Designing a minibinder against DksA

The target is the RNA polymerase-binding protein DksA from Oceanidesulfovibrio.

Target sequence: MEIDTIRQKLDERFRFVREEEDRLRALRAELQEKLMEPAERGQQEQELSQINSEIENLENESVKLREALARADAGSYGMCSSCGRNIESTRLDAIPWTELCIDCAQAQETGA

Starting binder sequence: QSAISKIIKKHEKQQRQLRKILDKLKKKLKGSKKGKRRLAIMVFKIRRKLQRMFQREIARAARQ

Backbone model:
Amino acid sequence: MEIDTIRQKLDERFRFVREEEDRLRALRAELQEKLMEPAERGQQEQELSQINSEIENLENESVKLREALARADAGSYGMCSSCGRNIESTRLDAIPWTELCIDCAQAQETGA
Amino acid sequence: QSAISKIIKKHEKQQRQLRKILDKLKKKLKGSKKGKRRLAIMVFKIRRKLQRMFQREIARAARQ
């Protein structure tokens, strides 16, 4: 896959993630400003907790995508940072920001 | 196409379908602030569930 195509895919994903962050922040703000009846407050708190968790996930993904874009620009995208082998193309399709091949990623999960 | 590529394309299609449904419902709910808020919460929950399903499918395919 050529570098311009890789950069375009990463940028499209980055924009999507940023848009979802903004949408969820706006929803959170609306929920936080509205005082609910006591019977509804438990549901509101659960919804806010779920929204906050997803915003955090999207923020982390956004940072990782920005770093992946930097690696693409530097010519190091797609190289495993642990073993130096090329990362499997199917893995990069699923996790575009990954710095580890399948084997090294599994080793970290079990070796922790 | 690999199994992982098919899973990604399926997930992207589901996201597009959800976006289309949301746009239609938002237009019908124009002028109902409470209705729009409830719709946004419902869409958030559906997207979250789809994302978790997607991650499970990818993890399963990566093990094979």

The structures and binding effects described here all come from computation, not from measurement.

What does M53E do in the binder's second helix?

Result: The replacement is predicted to be neutral. Neither Met53 nor Glu53 keeps in steady contact with the target, which probably explains why a new charge here matters so little. Binder Lys45 stops resting against target Glu47, at no evident cost. The starting sequence remains the best design so far.

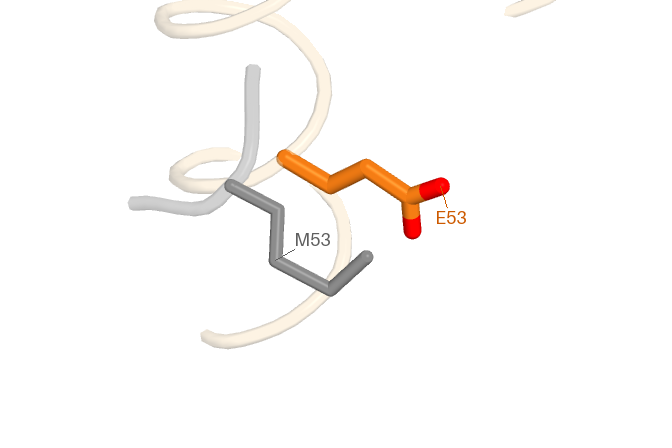
M53E, with the old side chain in gray and the new one in orange; target residues, blue in these close-ups, are too distant to be drawn here. Here and below, any dashes link polar atoms that lie close in one sampled model; a bond that most other predictions lack is treated as absent in the text.

How does I4K/A40V fare, with a replacement in each helix?

Result: This mutant ranks worse and is dropped. Binder Ile4 lay against target Thr90, and binder Ala40 against target Leu27, but the mutant cannot be placed reliably on the target. A charged lysine may suit the first spot poorly, or a branched valine may crowd the second. The pair does not reveal which is responsible.

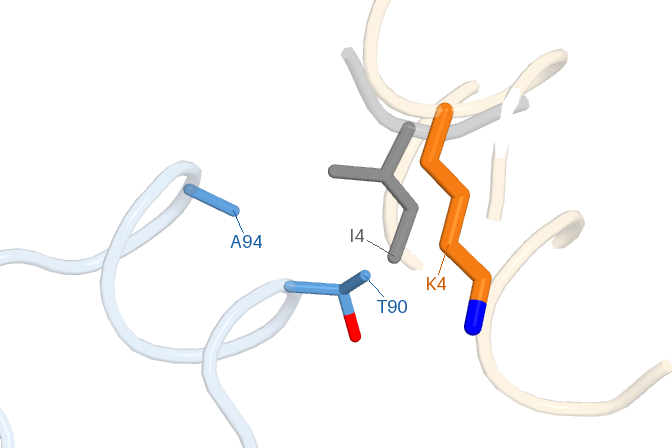
I4K, overlaid on the earlier design's pose, with target Thr90 and Ala94.

What about I58M, late in the second helix?

Result: The ranking hardly moves. Binder Met58 leans on target Ala94 just as Ile58 does, suggesting that a branched and an unbranched hydrophobic chain cover this small residue about equally well. Ile58 stays.

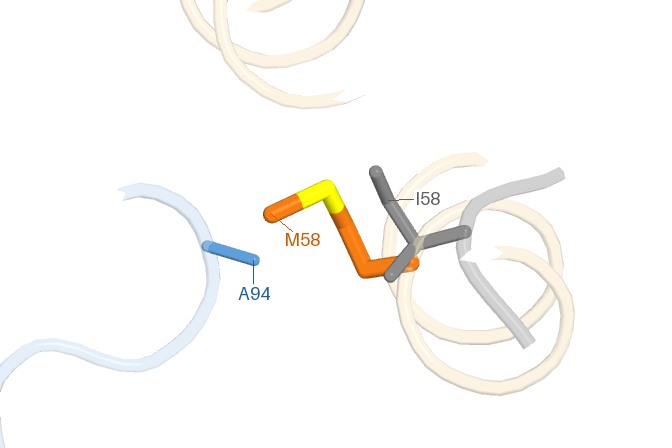
I58M beside target Ala94.

What happens when R19E reverses a charge in the first helix?

Result: The predicted effect is neutral. In this design, neither arginine nor glutamate at binder position 19 has a lasting partner on the target, so the reversal seems to have little to disturb. Arg19 is retained.

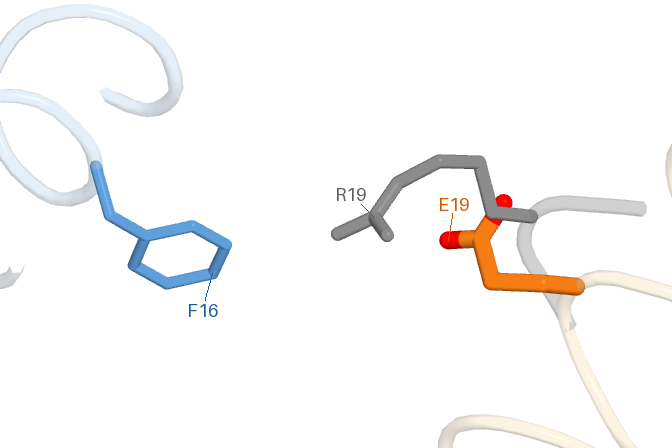
R19E near target Phe16.

How does the double mutant I4A/A40S compare?

Result: It brings a predicted gain and becomes the best design so far. Where binder Ile4 met target Thr90, the smaller Ala4 sits against target Asp93 and Ala94. Binder Ser40 only grazes target Leu27, which Ala40 contacted more fully, and binder Gln15 now rests on target Phe16. A shorter side chain at position 4 may let the first helix settle closer, but the credit belongs to the pair.

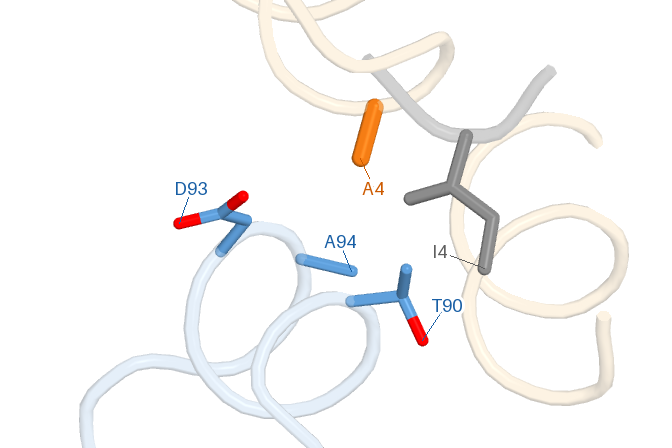
I4A with target Thr90, Asp93 and Ala94.

What comes of R37H/Q64K, in the second helix and at the binder's C-terminus?

Result: The mutant ranks lower. Binder Arg37 lies along target Leu31 and Lys34, while His37 keeps only Leu31. Lys64, like Gln64, just brushes target Thr90, and binder Ala4 loses touch with target Asp93. Removing the arginine's positive charge from beside target Lys34 might seem helpful, but its long chain may supply useful packing. Neither replacement is tested alone, and both are discarded.

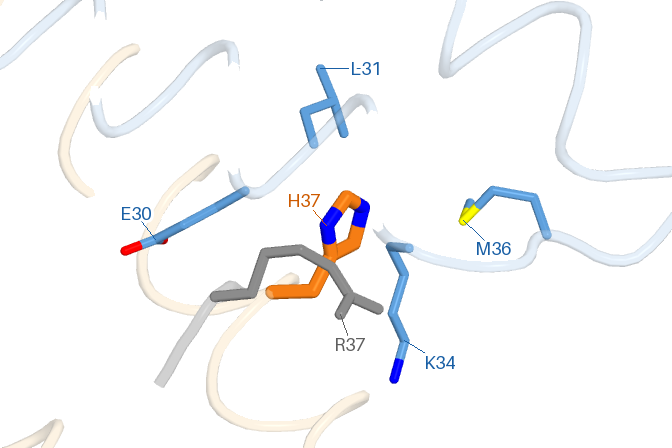
R37H with target Glu30, Leu31, Lys34 and Met36.

What does S2Q/A62H do at the two ends of the binder?

Result: The pair is predicted to be deleterious, and no dependable binding arrangement emerges. Binder Ser2, in the opening loop, had hydrogen bonded to target Asp93. Binder Ala62, near the end of the second helix, lightly touched target Thr90, Arg91, Ala94, Ile95 and Ile102. Glutamine could be too long for that hydrogen bond, or histidine too bulky for those surroundings. Both original residues stay.

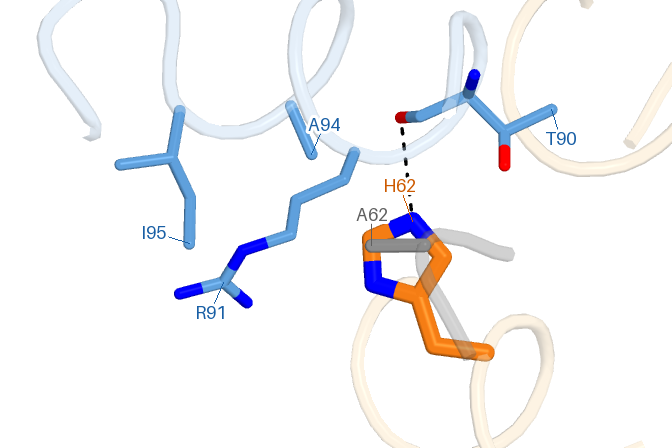
A62H with target Thr90, Arg91, Ala94 and Ile95.

What is the effect of F44A, midway along the second helix?

Result: The predicted loss is large. Binder Phe44 spreads its ring across target Leu24, Leu27, Gln50, Ile51 and Glu54, a patch of hydrophobic side chains bordered by polar ones. With alanine, the binder has no well-defined position on the target. A methyl group cannot cover the same surface, so this single replacement points to Phe44 as an anchor, and the ring is kept.

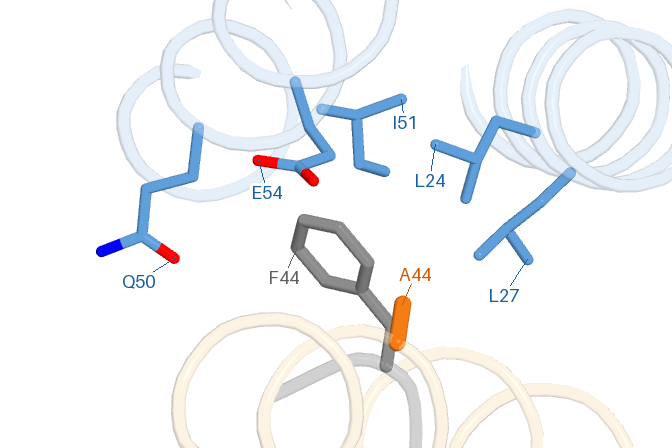
F44A, overlaid on the earlier design's pose, with target Leu24, Leu27, Gln50, Ile51 and Glu54.

How does R38I/I58F fare, with both replacements in the second helix?

Result: It ranks far worse and is set aside. Binder Arg38 had no regular target contact, Ile58 rested on target Ala94, and the mutant yields no trustworthy complex. Since methionine is tolerated at position 58, a rigid ring may fit less easily than an aliphatic chain. But replacing a helix-friendly arginine with isoleucine could also unsettle the binder, so the cause remains open.

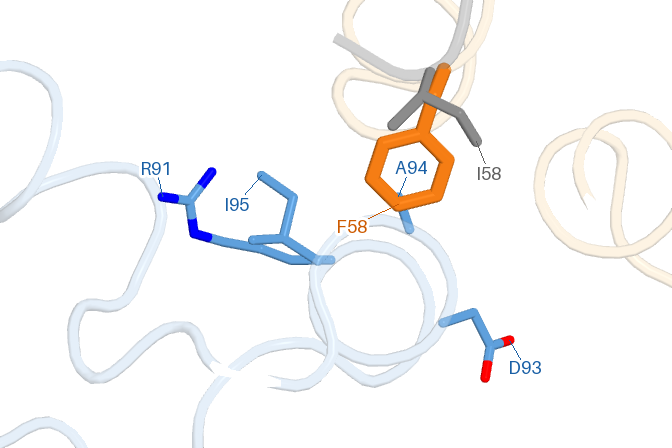
I58F, overlaid on the earlier design's pose, with target Arg91, Asp93, Ala94 and Ile95.

What does K36S do, early in the second helix?

Result: This is a large predicted gain, and Ser36 joins Ala4 and Ser40 in the best design so far. Binder Lys36 had no stable partner, and Ser36 makes only glancing contact with target Glu30. Elsewhere, binder Ala62 settles against target Ile95, binder Arg37 no longer lies along target Lys34, and the salt bridge from binder Lys45 to target Glu47 disappears. Thinning a crowded run of positive charges may help the helix seat itself, but the contacts do not explain a gain this big.

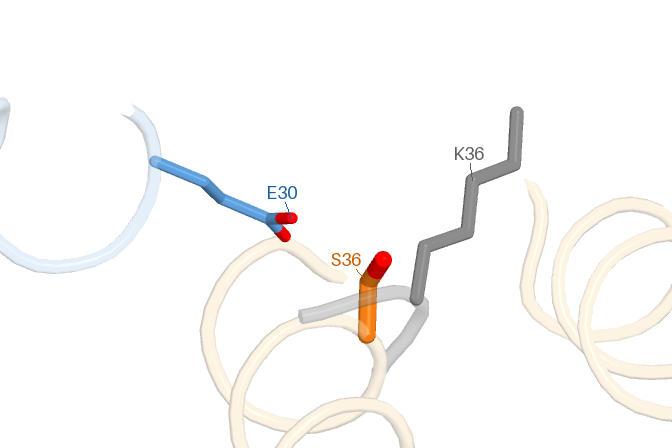
K36S near target Glu30.

What happens when F54W enlarges a ring in the second helix?

Result: The mutant ranks much lower, so Phe54 stays. Binder Phe54 skims target Arg13, whereas Trp54 finds no steady contact. Binder Ala4 comes away from target Asp93 and Ala94, and binder Glu12 from target Phe16. New contacts, from binder Ile8 to target Asp93 and a restored salt bridge from binder Lys45 to target Glu47, do not compensate. Because the losses fall on the first helix, the larger ring may be disturbing how the binder's helices fit together.

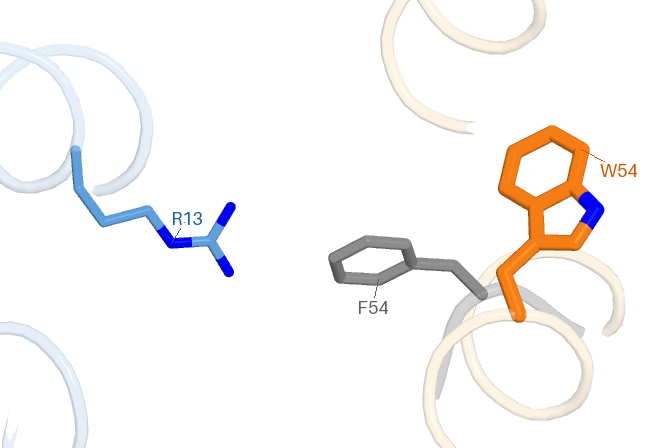
F54W near target Arg13.

How does K34R, near the start of the second helix, affect the design?

Result: It is predicted to be neutral. Binder Lys34 only just reaches target Glu40, while Arg34 forms a salt bridge with it. An ion pair at the edge of an interface competes with water, which may be why this one adds so little. Lys34 is kept.

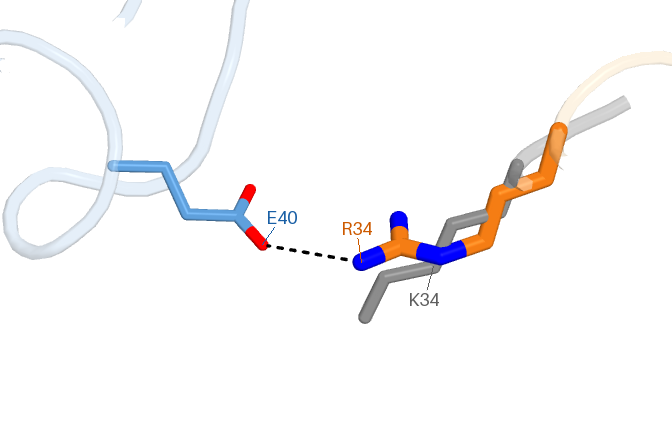
K34R with target Glu40.

What follows from S40R/F44I, a turn apart on the second helix?

Result: The combination is predicted to be strongly deleterious and is not carried forward. Binder Ser40 had sat lightly by target Leu27 and Glu30, with Phe44 covering the neighboring patch around target Leu24 and Ile51. The mutant cannot be positioned with confidence. Isoleucine is hydrophobic but lacks the ring's breadth, and arginine needs far more room than serine, so either could be responsible.

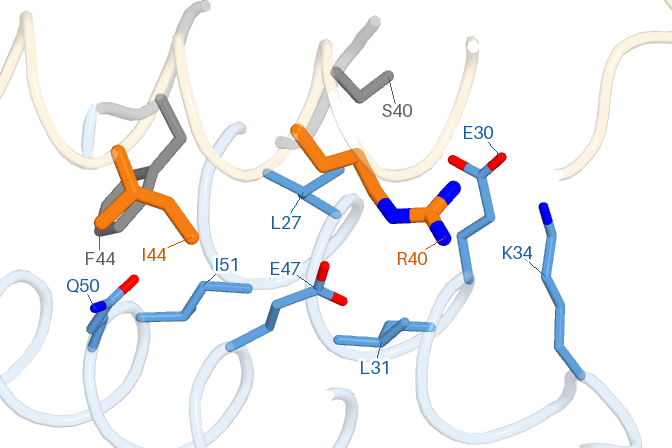
S40R/F44I with target Leu27, Glu30, Leu31, Lys34, Glu47, Gln50 and Ile51.

What about K26G, late in the first helix?

Result: A large predicted loss follows, and the binder's placement becomes uncertain. Binder Lys26 forms a salt bridge with target Glu30. Glycine removes that pairing and also tends to destabilize helices, so the loss may reflect charge, backbone flexibility or both. Lys26 remains.

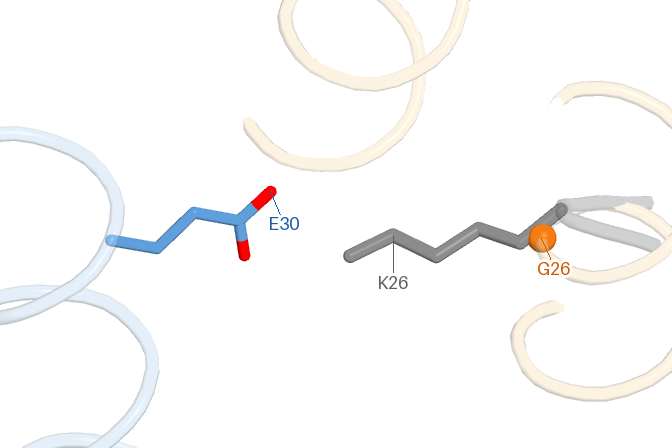
K26G, overlaid on the earlier design's pose, with target Glu30.

What does S40R do on its own?

Result: It ranks far worse, and Ser40 stays. Locally the arginine looks attractive, lying against target Leu27 and forming a salt bridge with target Glu30, both of which serine scarcely reached. But the whole binder shifts. Binder Ile8, Arg37 and Ile41 pick up contacts with target Asp93, Lys34 and Leu27, respectively, while binder Ser2 loses its hydrogen bond to target Asp93 and binder Ala4 leaves target Asp93 and Ala94.

The long side chain apparently fits only by displacing the binder. S40R is thus enough for a large predicted loss, and the earlier double mutant says little about Ile44 itself.

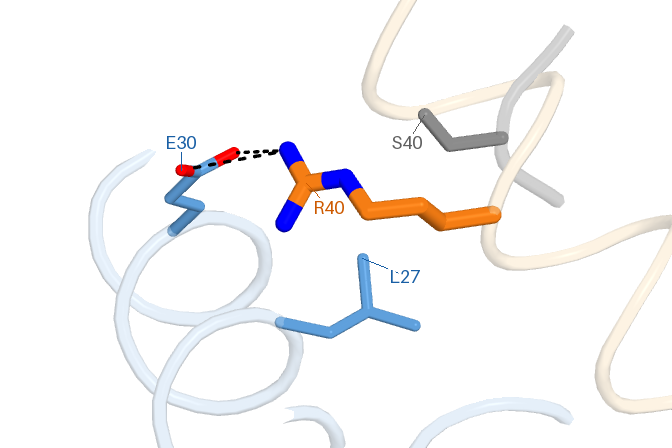
S40R with target Leu27 and Glu30.

How does I8Y fare in the first helix?

Result: The replacement is predicted to be beneficial, and Tyr8 enters the best design so far. Binder Ile8 only brushed target Arg13, Asp93 and Ala94. Tyr8 fits against Arg13 and Ala94 and hydrogen bonds to the backbone of Ala94. Its ring likely fills space that isoleucine left open, while its hydroxyl offers a polar partner for the backbone. Farther away, binder Ser40 gains a hydrogen bond to target Glu30.

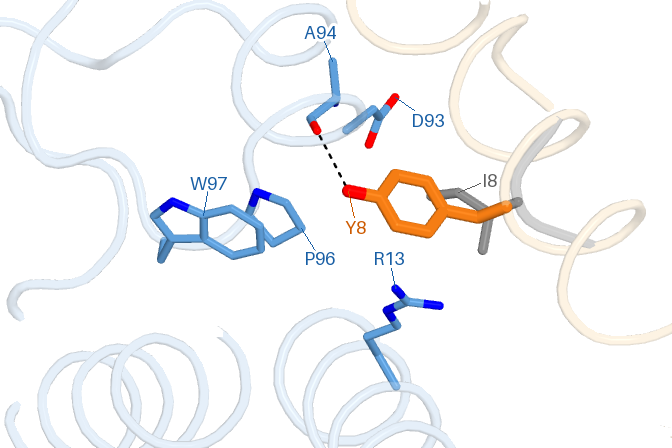
I8Y with target Arg13, Asp93, Ala94, Pro96 and Trp97.

What does R19Y do in the middle of the first helix?

Result: The mutant ranks about the same, so Arg19 is retained. By now, binder Arg19 forms salt bridges with target Glu19 and Glu20 and lies against the like-charged target Arg23. Tyr19 keeps the Arg23 contact, giving up both the bridges and the repulsion, which may roughly cancel.

Elsewhere, binder Lys9 pairs with target Glu12 and binder Ser36 hydrogen bonds to target Glu30. Binder Arg48 gains a hydrogen bond to target Gln50 but no longer rests on target Glu54. Together with the earlier R19E, this suggests a tolerant position.

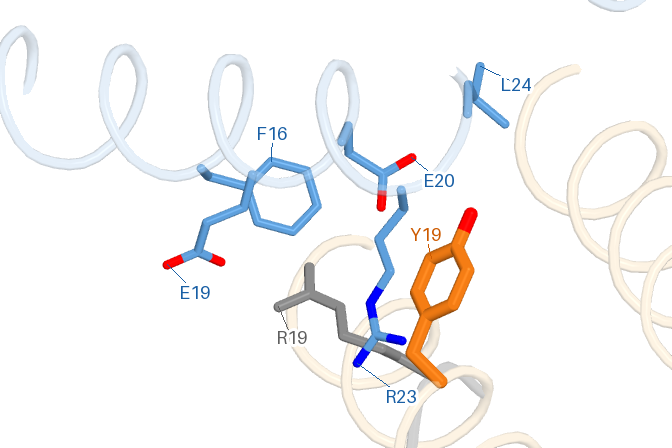
R19Y with target Phe16, Glu19, Glu20, Arg23 and Leu24.

The best design overall carries I4A/I8Y/K36S/A40S. It ranks far better than the start, and its interface is predicted with confidence.

Final binder sequence: QSAASKIYKKHEKQQRQLRKILDKLKKKLKGSKKGSRRLSIMVFKIRRKLQRMFQREIARAARQ

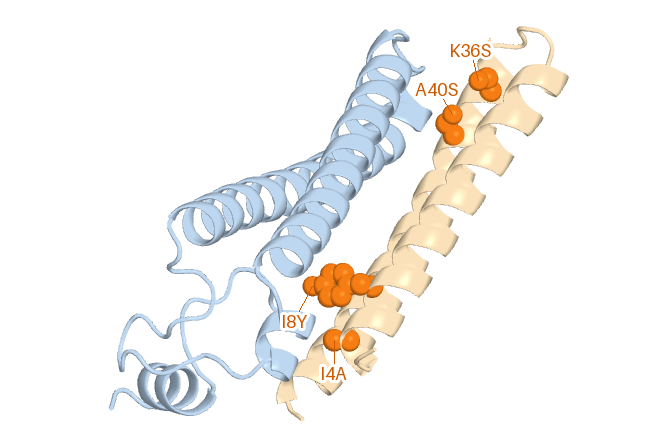
The final complex, with the target in pale blue, the binder in pale orange and the side chains that differ from the start as orange spheres.

For this target, the predictions favor a broad hydrophobic anchor, binder Phe44, over target Leu24, Leu27 and Ile51, with binder Ile41 and Arg37 covering nearby target Leu31. Around target Asp93, Ala94 and Ile95, they favor binder Tyr8 for packing and a backbone hydrogen bond, and isoleucine or methionine at position 58. Small residues at binder positions 2, 4 and 62 also appear to suit this region, though those positions were changed only in paired mutants.

Near target Glu30, the predictions favor binder Lys26 and small serines at positions 36 and 40. Other charged pairs line the modelled interface, including binder Arg47 with target Glu20 and Glu54, and binder Glu12 and Asp23 with target Arg13 and Arg23, respectively, but these were never varied.

The predictions argue against trimming binder Phe44 to alanine, putting glycine at 26, or enlarging position 40 to arginine or 54 to tryptophan. They also give no reason to chase salt bridges for their own sake: an added ion pair can bring no predicted gain, or accompany a large predicted loss when the binder shifts on the target.